Researcher: The target is a LytTR family transcriptional regulator from Bacteroidota.

Target sequence: MIHISRSLPLPRPELVIRLESDASYTNIYYKNQPRPVLMSRTLLHFQRGLPSFWRVSKSALVNPAYVVGIVREDKKYYVRMTDDTLVLIARRRQEETLAALKAISQSD

Starting minibinder sequence: NSETAEEQLRAVMRLEGVDPERLVRRHVESYANWRASGPEAAREITAFFAREYGVDPEPLAELLEAAVRAQ

Folding the sequences together gives this model.
Amino acid sequence: MIHISRSLPLPRPELVIRLESDASYTNIYYKNQPRPVLMSRTLLHFQRGLPSFWRVSKSALVNPAYVVGIVREDKKYYVRMTDDTLVLIARRRQEETLAALKAISQSD
Amino acid sequence: NSETAEEQLRAVMRLEGVDPERLVRRHVESYANWRASGPEAAREITAFFAREYGVDPEPLAELLEAAVRAQ
Repeated sequence: MIHISRSLPLPRPELVIRLESDASYTNIYYKNQPRPVLMSRTLLHFQRGLPSFWRVSKSALVNPAYVVGIVREDKKYYVRMTDDTLVLIARRRQEETLAALKAISQSD
Repeated sequence: NSETAEEQLRAVMRLEGVDPERLVRRHVESYANWRASGPEAAREITAFFAREYGVDPEPLAELLEAAVRAQ
């Protein structure tokens, strides 16, 4: 729906679970793929084409369609993904991420 | 136009700071996995890589196919 301003940056974006920044690289995790696709691009580069994804930290962009919930452990908050990955939520992003999850849960 | 497709691709990748042989090793496994889903999936992932690296998809597909066969 919101790819009018530019073409989608990723093939099959509906199958993308999350993206993770590692220094100058981005790992793109796909459902049903054994390994991520590794690109020499910033997370911001891909975020521009994925407006519905949640930026939960400087290093992580998650697809809400694959979010199971929020987990609190040792005073930190994580997004739990459908593949059981725990993605740390930066302190500055905690309130907005929790609100976004609550909004999806209540609107469903 | 006198450069081979591989030489052209190598030149672009070096400008972006990526060793072409390392790029092939990085992507050949992902390409193979997508390829196993059918020719449409292979074209989709190749088009994505080509767009991201600023090269034509045909020479990139040739490079990736050669890499798959070499495994």

Modeller: All structures and binding outcomes discussed here are computed predictions, not measurements.

Researcher: The first design combines E29Q/A41L, in binder helices 2 and 3 respectively. How does it fare?

Modeller: Predicted binding is much stronger, and this becomes the parent sequence for further swaps. Binder A41 only grazes target R12, whereas the larger leucine packs against it, and binder W34 gives up its own R12 contact. Binder Q29 hardly reaches target R35, losing the glutamate's packing and salt bridge. Covering the hydrocarbon stretch of R12 may help, but neither swap can be credited separately.

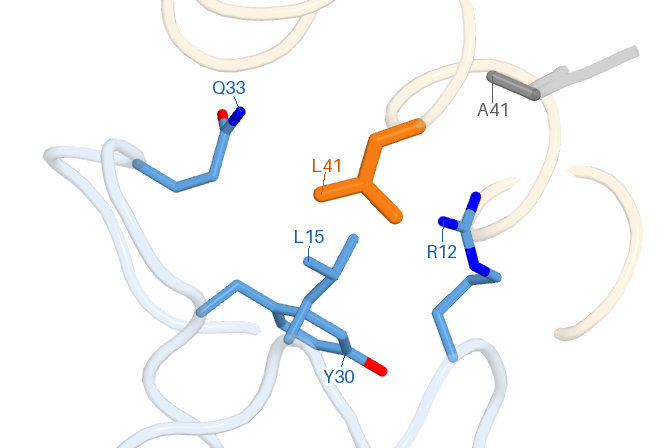
A41L is shown with target R12, L15, Y30 and Q33, the old side chain gray, the new one orange and target residues blue. These views use one predicted model apiece and draw its polar contacts as dashes; the text follows the consensus of the predictions, so the two can differ.

Researcher: What does E44R do in helix 3?

Modeller: The calculation strongly disfavors it, so E44 stays. That glutamate forms a salt bridge with target R12, while the arginine variant cannot be placed reliably. Repulsion between two positive side chains is plausible, though only an inference.

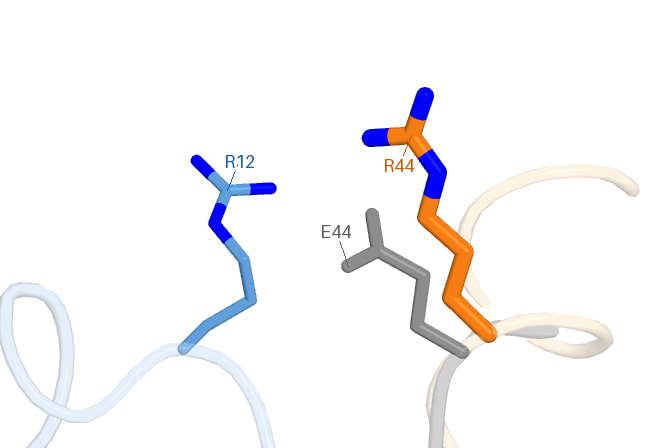
E44R is laid onto the earlier design's pose beside target R12.

Researcher: And F48I, one turn along that helix?

Modeller: Predicted affinity is far lower, and the swap is dropped. Binder F48 rests against target L10, P11 and M39, a nonpolar patch suited to a broad ring. The smaller, branched isoleucine may fail to span it, but there is no dependable pose to confirm that.

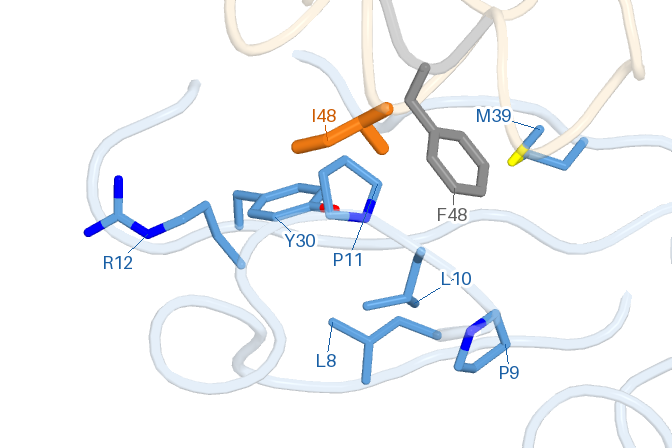
F48I is overlaid on the earlier design's pose, with target residues including L10, P11 and M39.

Researcher: How about a nonpolar side chain at binder position 44, with E44L?

Modeller: The modelled interaction gets much weaker, leaving the parent sequence unchanged. Leucine cannot make the glutamate's salt bridge to target R12, which may account for the loss. Its own contacts are unknown because the predicted arrangement is uncertain.

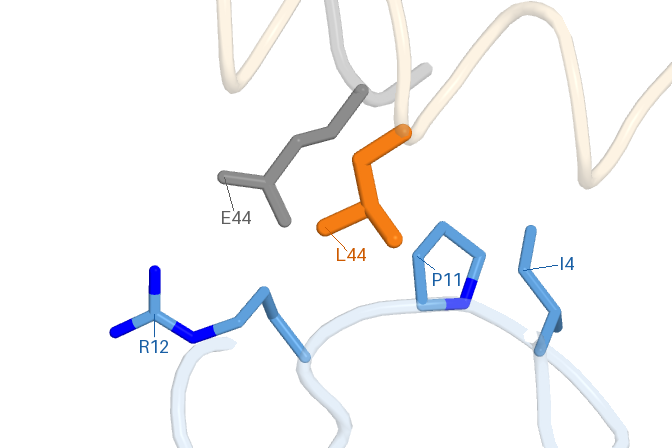
E44L appears with target I4, P11 and R12.

Researcher: What comes of E52Y, also in helix 3?

Modeller: Predicted binding is about the same, so E52 is retained. The glutamate packs against target M39 and pairs with the charge of target R41. Tyrosine loses that salt bridge but lies against target L8, M39 and R41 and hydrogen-bonds to the backbone of target S40. Binder F48 also reaches L8. The new contacts seem to offset the lost charge pair.

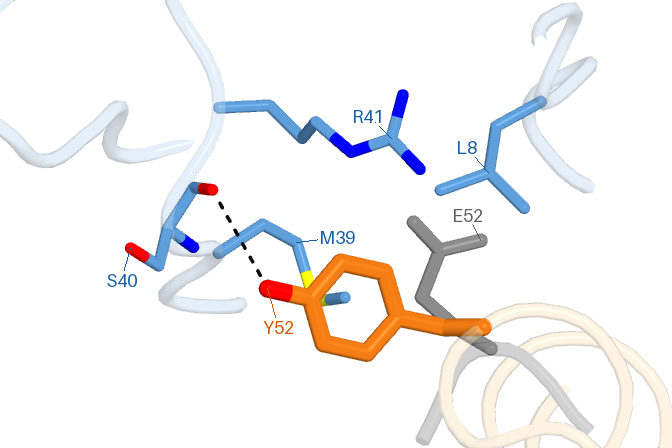
E52Y is drawn among target L8, M39, S40 and R41.

Researcher: In helix 2, what is the effect of R26S?

Modeller: Predicted affinity is much higher, and S26 joins the parent sequence. Both arginine and serine contact target L38, so the visible difference lies elsewhere: binder V18 and R22 now pack against target Y25. Removing a long, charged side chain may let this part of the binder settle better against the target.

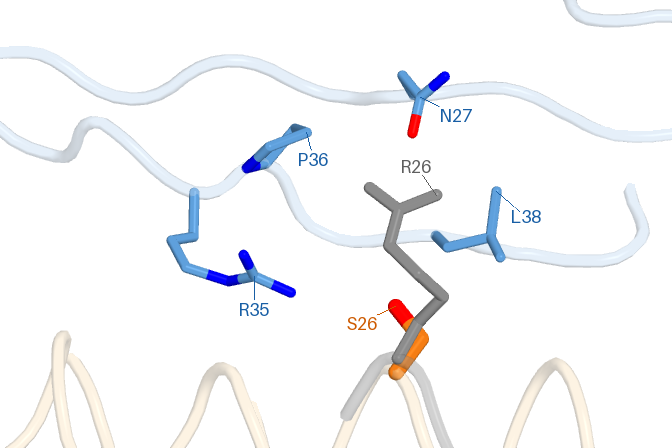
R26S is shown near target N27, R35, P36 and L38.

Researcher: How does I45T in helix 3 compare with that parent sequence?

Modeller: It is heavily disfavored by the calculation and is not kept. Binder I45 sits against target Y30 and V37, while threonine only brushes those residues and target P11. A shorter side chain bearing a hydroxyl probably covers this largely nonpolar surface poorly.

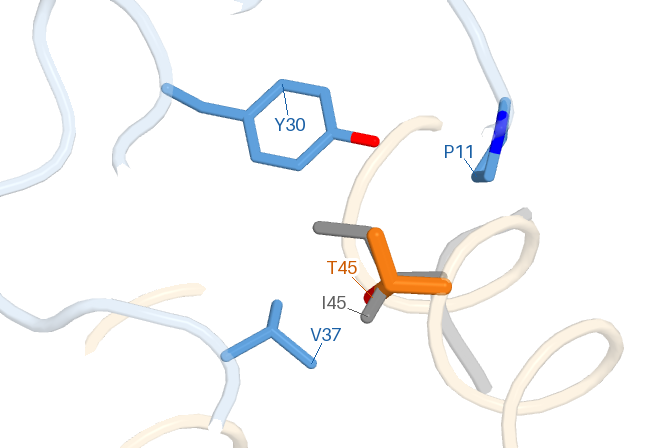
I45T appears beside target P11, Y30 and V37.

Researcher: And I45V at the same position?

Modeller: Predicted binding is weaker, so isoleucine remains. Valine preserves the packing with target Y30 and V37, and binder S30 gains a hydrogen bond to the backbone of target P36. Valine resembles threonine in shape yet costs less, suggesting that nonpolar character matters here, with isoleucine's extra carbon improving the fit further.

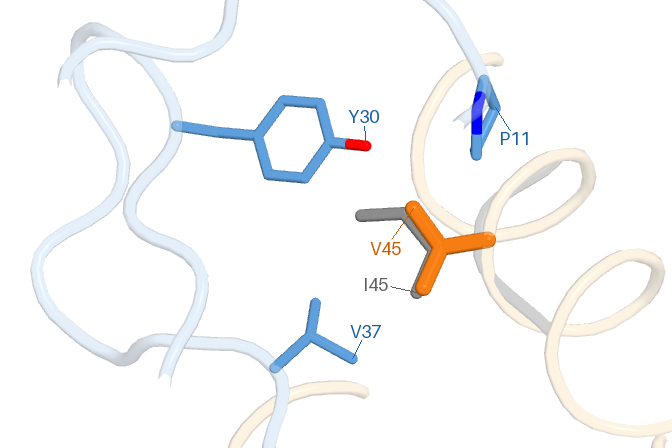
I45V is drawn with target P11, Y30 and V37.

Researcher: What happens with V18G, in the loop before helix 2?

Modeller: The modelled interaction gets stronger, and G18 is carried forward. Valine contacts target Y25 and S40, whereas glycine scarcely meets Y25. Binder R22 stops packing against Y25 and binder E44 against target R12, while binder E40 gains a salt bridge to R12. These contacts do not readily explain the gain, although glycine's backbone freedom might relax the loop.

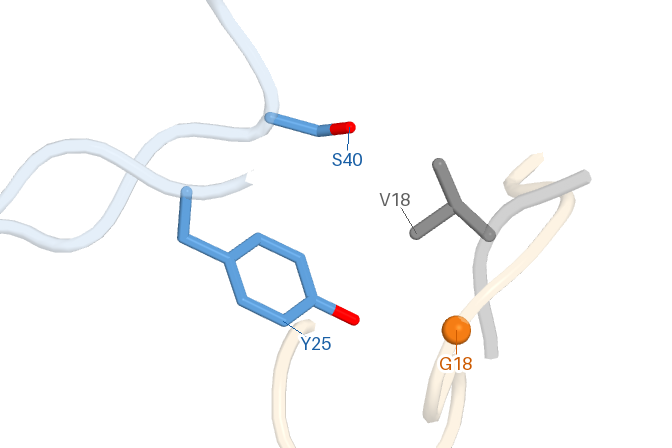
V18G is shown next to target Y25 and S40.

Researcher: F49H exchanges one ring for another in helix 3. What is the result?

Modeller: Predicted affinity is much lower, so F49 stays. Phenylalanine packs against target V37 and M39. Histidine keeps M39 and hydrogen-bonds to the backbone of target L38, but loses V37, and the binder shifts. Some contacts form elsewhere, while binder D19, R22 and L23 lose links to target Y25, L38 and M39, respectively. A polar ring appears to be a poor substitute on this hydrophobic strand.

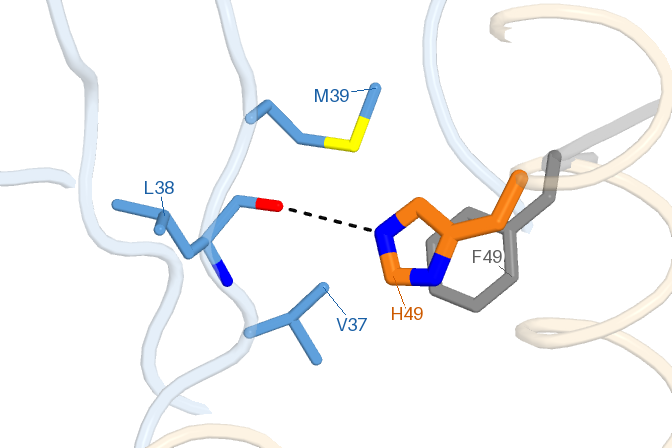
F49H appears with target V37, L38 and M39.

Researcher: What about H27V in helix 2?

Modeller: The modelled interaction is essentially unchanged, and the parent sequence keeps H27. Histidine lies against target M39, while valine makes no persistent contact with the target. Binder Y53 gains a hydrogen bond to the backbone of target S40. Either that compensates, or the histidine contact contributes little.

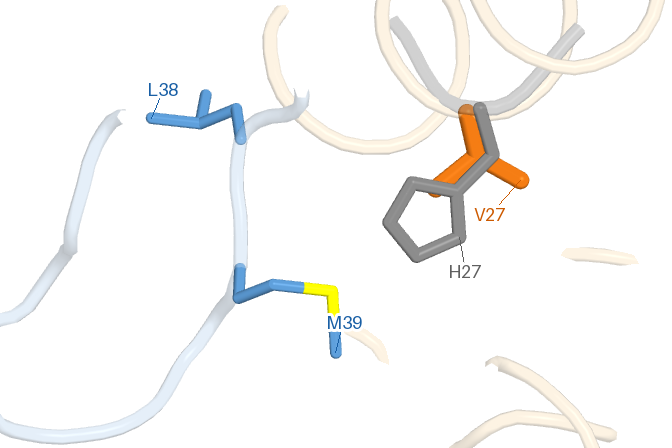
H27V is drawn near target L38 and M39.

Researcher: Back in helix 3, how does E44N do?

Modeller: The calculation disfavors it, and it is set aside. Neutral asparagine touches target R12 but cannot form the glutamate's salt bridge. Binder E40 loses its bridge to R12 too, the backbone of binder E52 loses its hydrogen bond to target R41, and binder Y53 leaves target M39. The disturbance seems to spread along the helix.

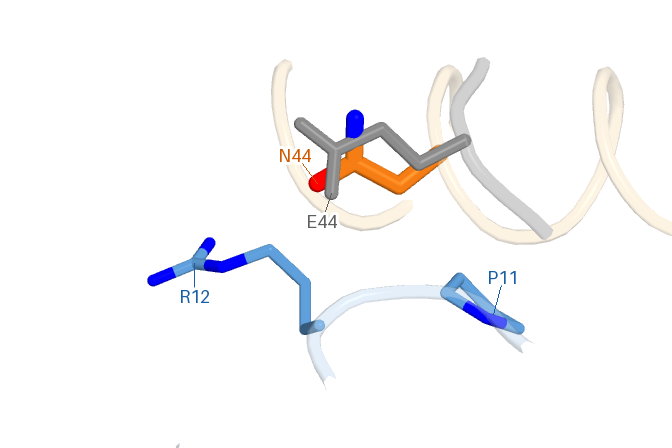
E44N is shown beside target P11 and R12.

Researcher: And E44D?

Modeller: Predicted binding is far weaker, so glutamate stays. Aspartate has the same charge but is one carbon shorter, and it only skims target P11 and R12, without a salt bridge. Despite some new contacts in helix 2, binder N33 loses target P34, and binder W34 loses target P11 and Y30. Position 44 seems to need reach and charge together, though why aspartate fares worse than asparagine is unclear.

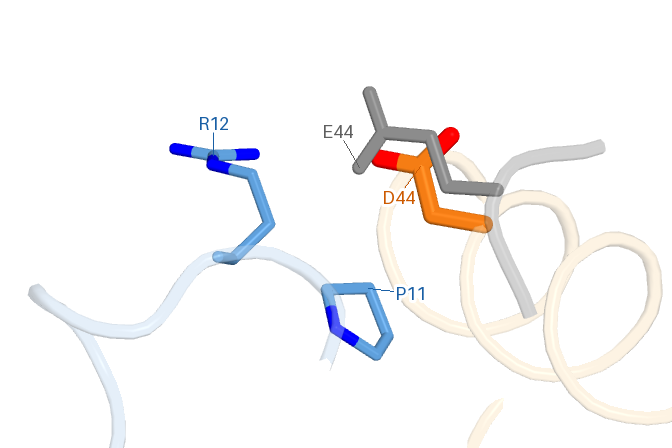
E44D appears alongside target P11 and R12.

Researcher: S26R restores the starting residue in helix 2, now with G18 present. What happens?

Modeller: The modelled interaction gets far weaker, and S26 is retained. Serine sits against target L38, whereas arginine packs and hydrogen-bonds with target Y25. The backbone of binder D19 loses its hydrogen bond to Y25, and binder R22 loses its salt bridge to target D22 and its packing with L38. As with R26S, the likely lesson is that arginine here hinders its neighbours' contacts.

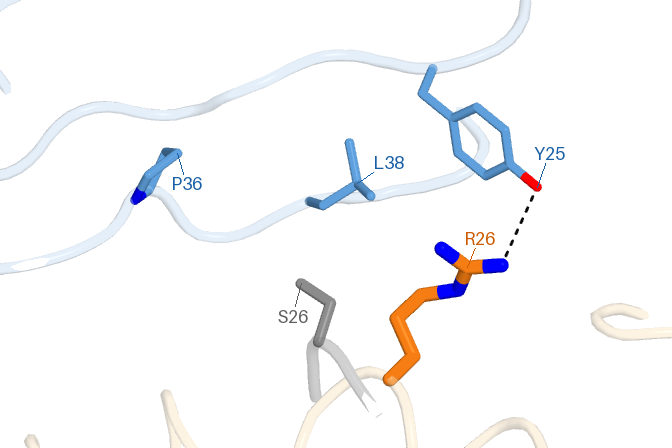
S26R is drawn with target Y25, P36 and L38.

Researcher: How does the design with L23F/L41F, in helices 2 and 3, turn out?

Modeller: It is strongly disfavored by the calculation, and both leucines remain. Binder L23 contacts target Y25, L38 and M39, but F23 keeps only Y25. Binder position 41 moves from target R12 to target Y30 and Q33. Binder I45 and R51 gain packing, while binder R22 and S26 lose L38 and binder W34 loses target P11. The rings may be too bulky, but their separate effects are unknown.

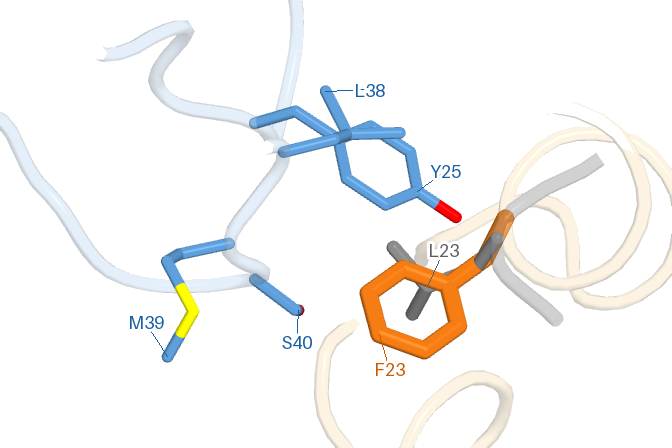
L23F is shown among target Y25, L38, M39 and S40.

Researcher: What does S30L do in helix 2?

Modeller: Predicted affinity is lower, so the swap is not adopted. Serine lightly touches target P36 and V37, while leucine packs against V37. Binder W34 then loses target V37 and Q33, binder N33 moves from target P34 to Q33, and binder S26 gains a hydrogen bond to the backbone of target L38. Leucine may be winning its contact at the tryptophan's expense.

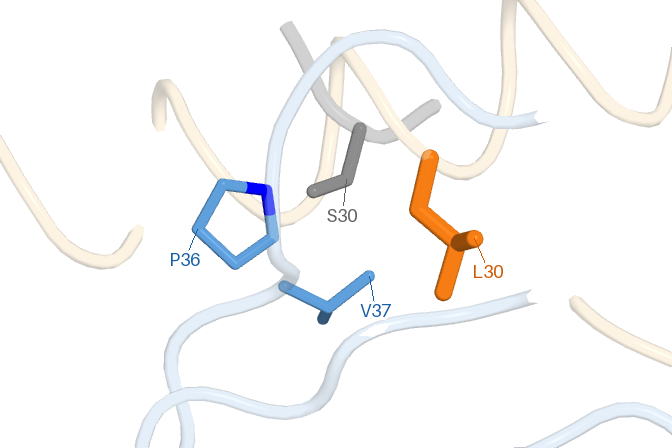
S30L appears next to target P36 and V37.

Researcher: What is the outcome for E52D in helix 3?

Modeller: Predicted binding is much weaker, and E52 stays. Aspartate retains the salt bridge with target R41 but loses the packing against target M39 and the hydrogen bond between its own backbone and R41. Among changes elsewhere, binder Y53 also leaves M39. Since uncharged tyrosine is tolerated here, reaching M39 probably matters more than carrying a charge.

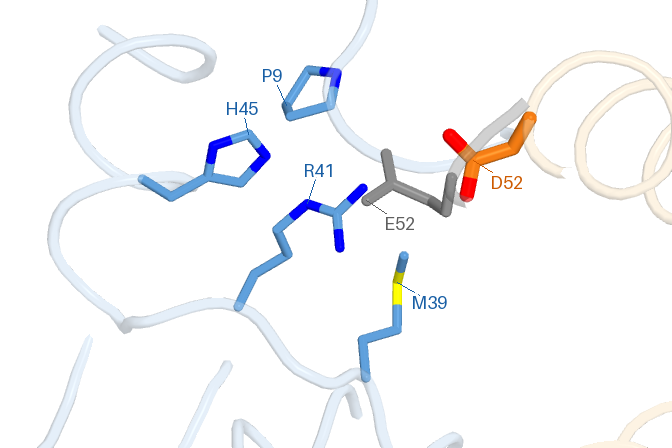
E52D is drawn with target P9, M39, R41 and H45.

Researcher: And F48V in the same helix?

Modeller: The modelled interaction gets much weaker, so F48 is kept. The ring spans target L10, P11 and M39, but valine holds only P11. Binder I45 gains target V37, while binder E52 loses its backbone hydrogen bond to target R41 and binder Y53 loses M39. Together with F48I, this suggests that smaller branched side chains cannot fill the site.

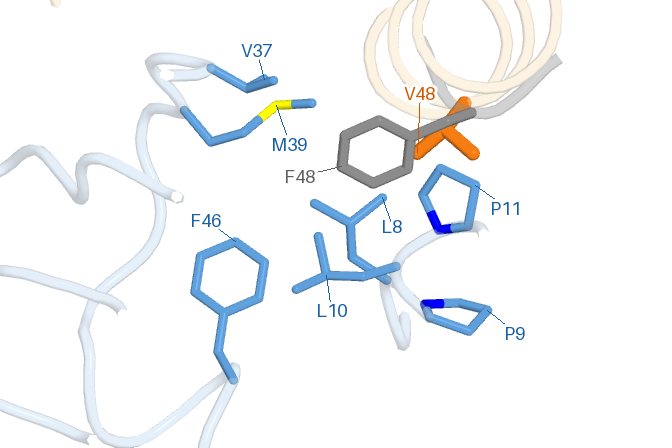
F48V is shown with target residues including L10, P11, V37 and M39.

Researcher: Which design is best overall?

Modeller: The one carrying V18G/R26S/E29Q/A41L. Its predicted binding is far stronger than that of the starting sequence, and its interface is modelled with confidence.

Final sequence: NSETAEEQLRAVMRLEGGDPERLVRSHVQSYANWRASGPELAREITAFFAREYGVDPEPLAELLEAAVRAQ

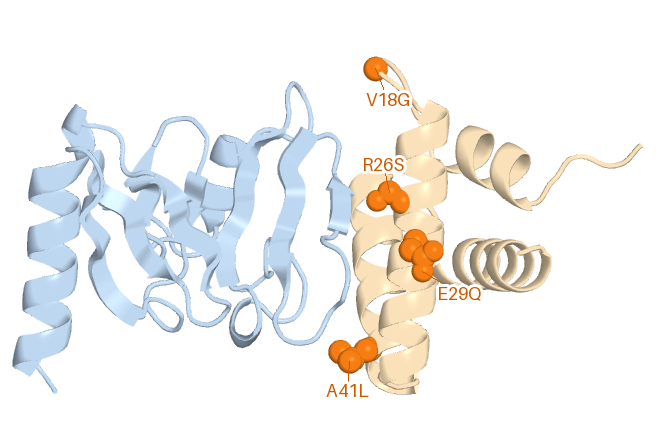
The whole final complex has the target in pale blue and the binder in pale orange, with side chains that differ from the start as orange spheres.

Researcher: So what does this target want from a binder?

Modeller: The predictions favor a nonpolar face on binder helix 3, with F48 over target L10, P11 and M39, F49 over target V37 and M39, and isoleucine at position 45. Beside these, they favor glutamate at binder position 44 to pair with target R12, which binder E40 and L41 also contact. Binder position 52 accepts glutamate or tyrosine, both long enough to reach M39.

In helix 2, binder L23 covers target Y25, L38 and M39, and binder W34 covers target P11, Y30, Q33 and V37, though neither is tested alone. The calculation prefers serine to arginine at binder position 26 and glycine to valine at loop position 18, while Q29 and L41 are supported only as a pair.

It disfavors smaller or more polar residues at binder positions 45, 48 and 49, shortening either E44 or E52 to aspartate, and removing or reversing the charge at 44. Added bulk at 26, at 30, or at 23 and 41 together is also disfavored, apparently because the new contacts displace those of neighbouring residues.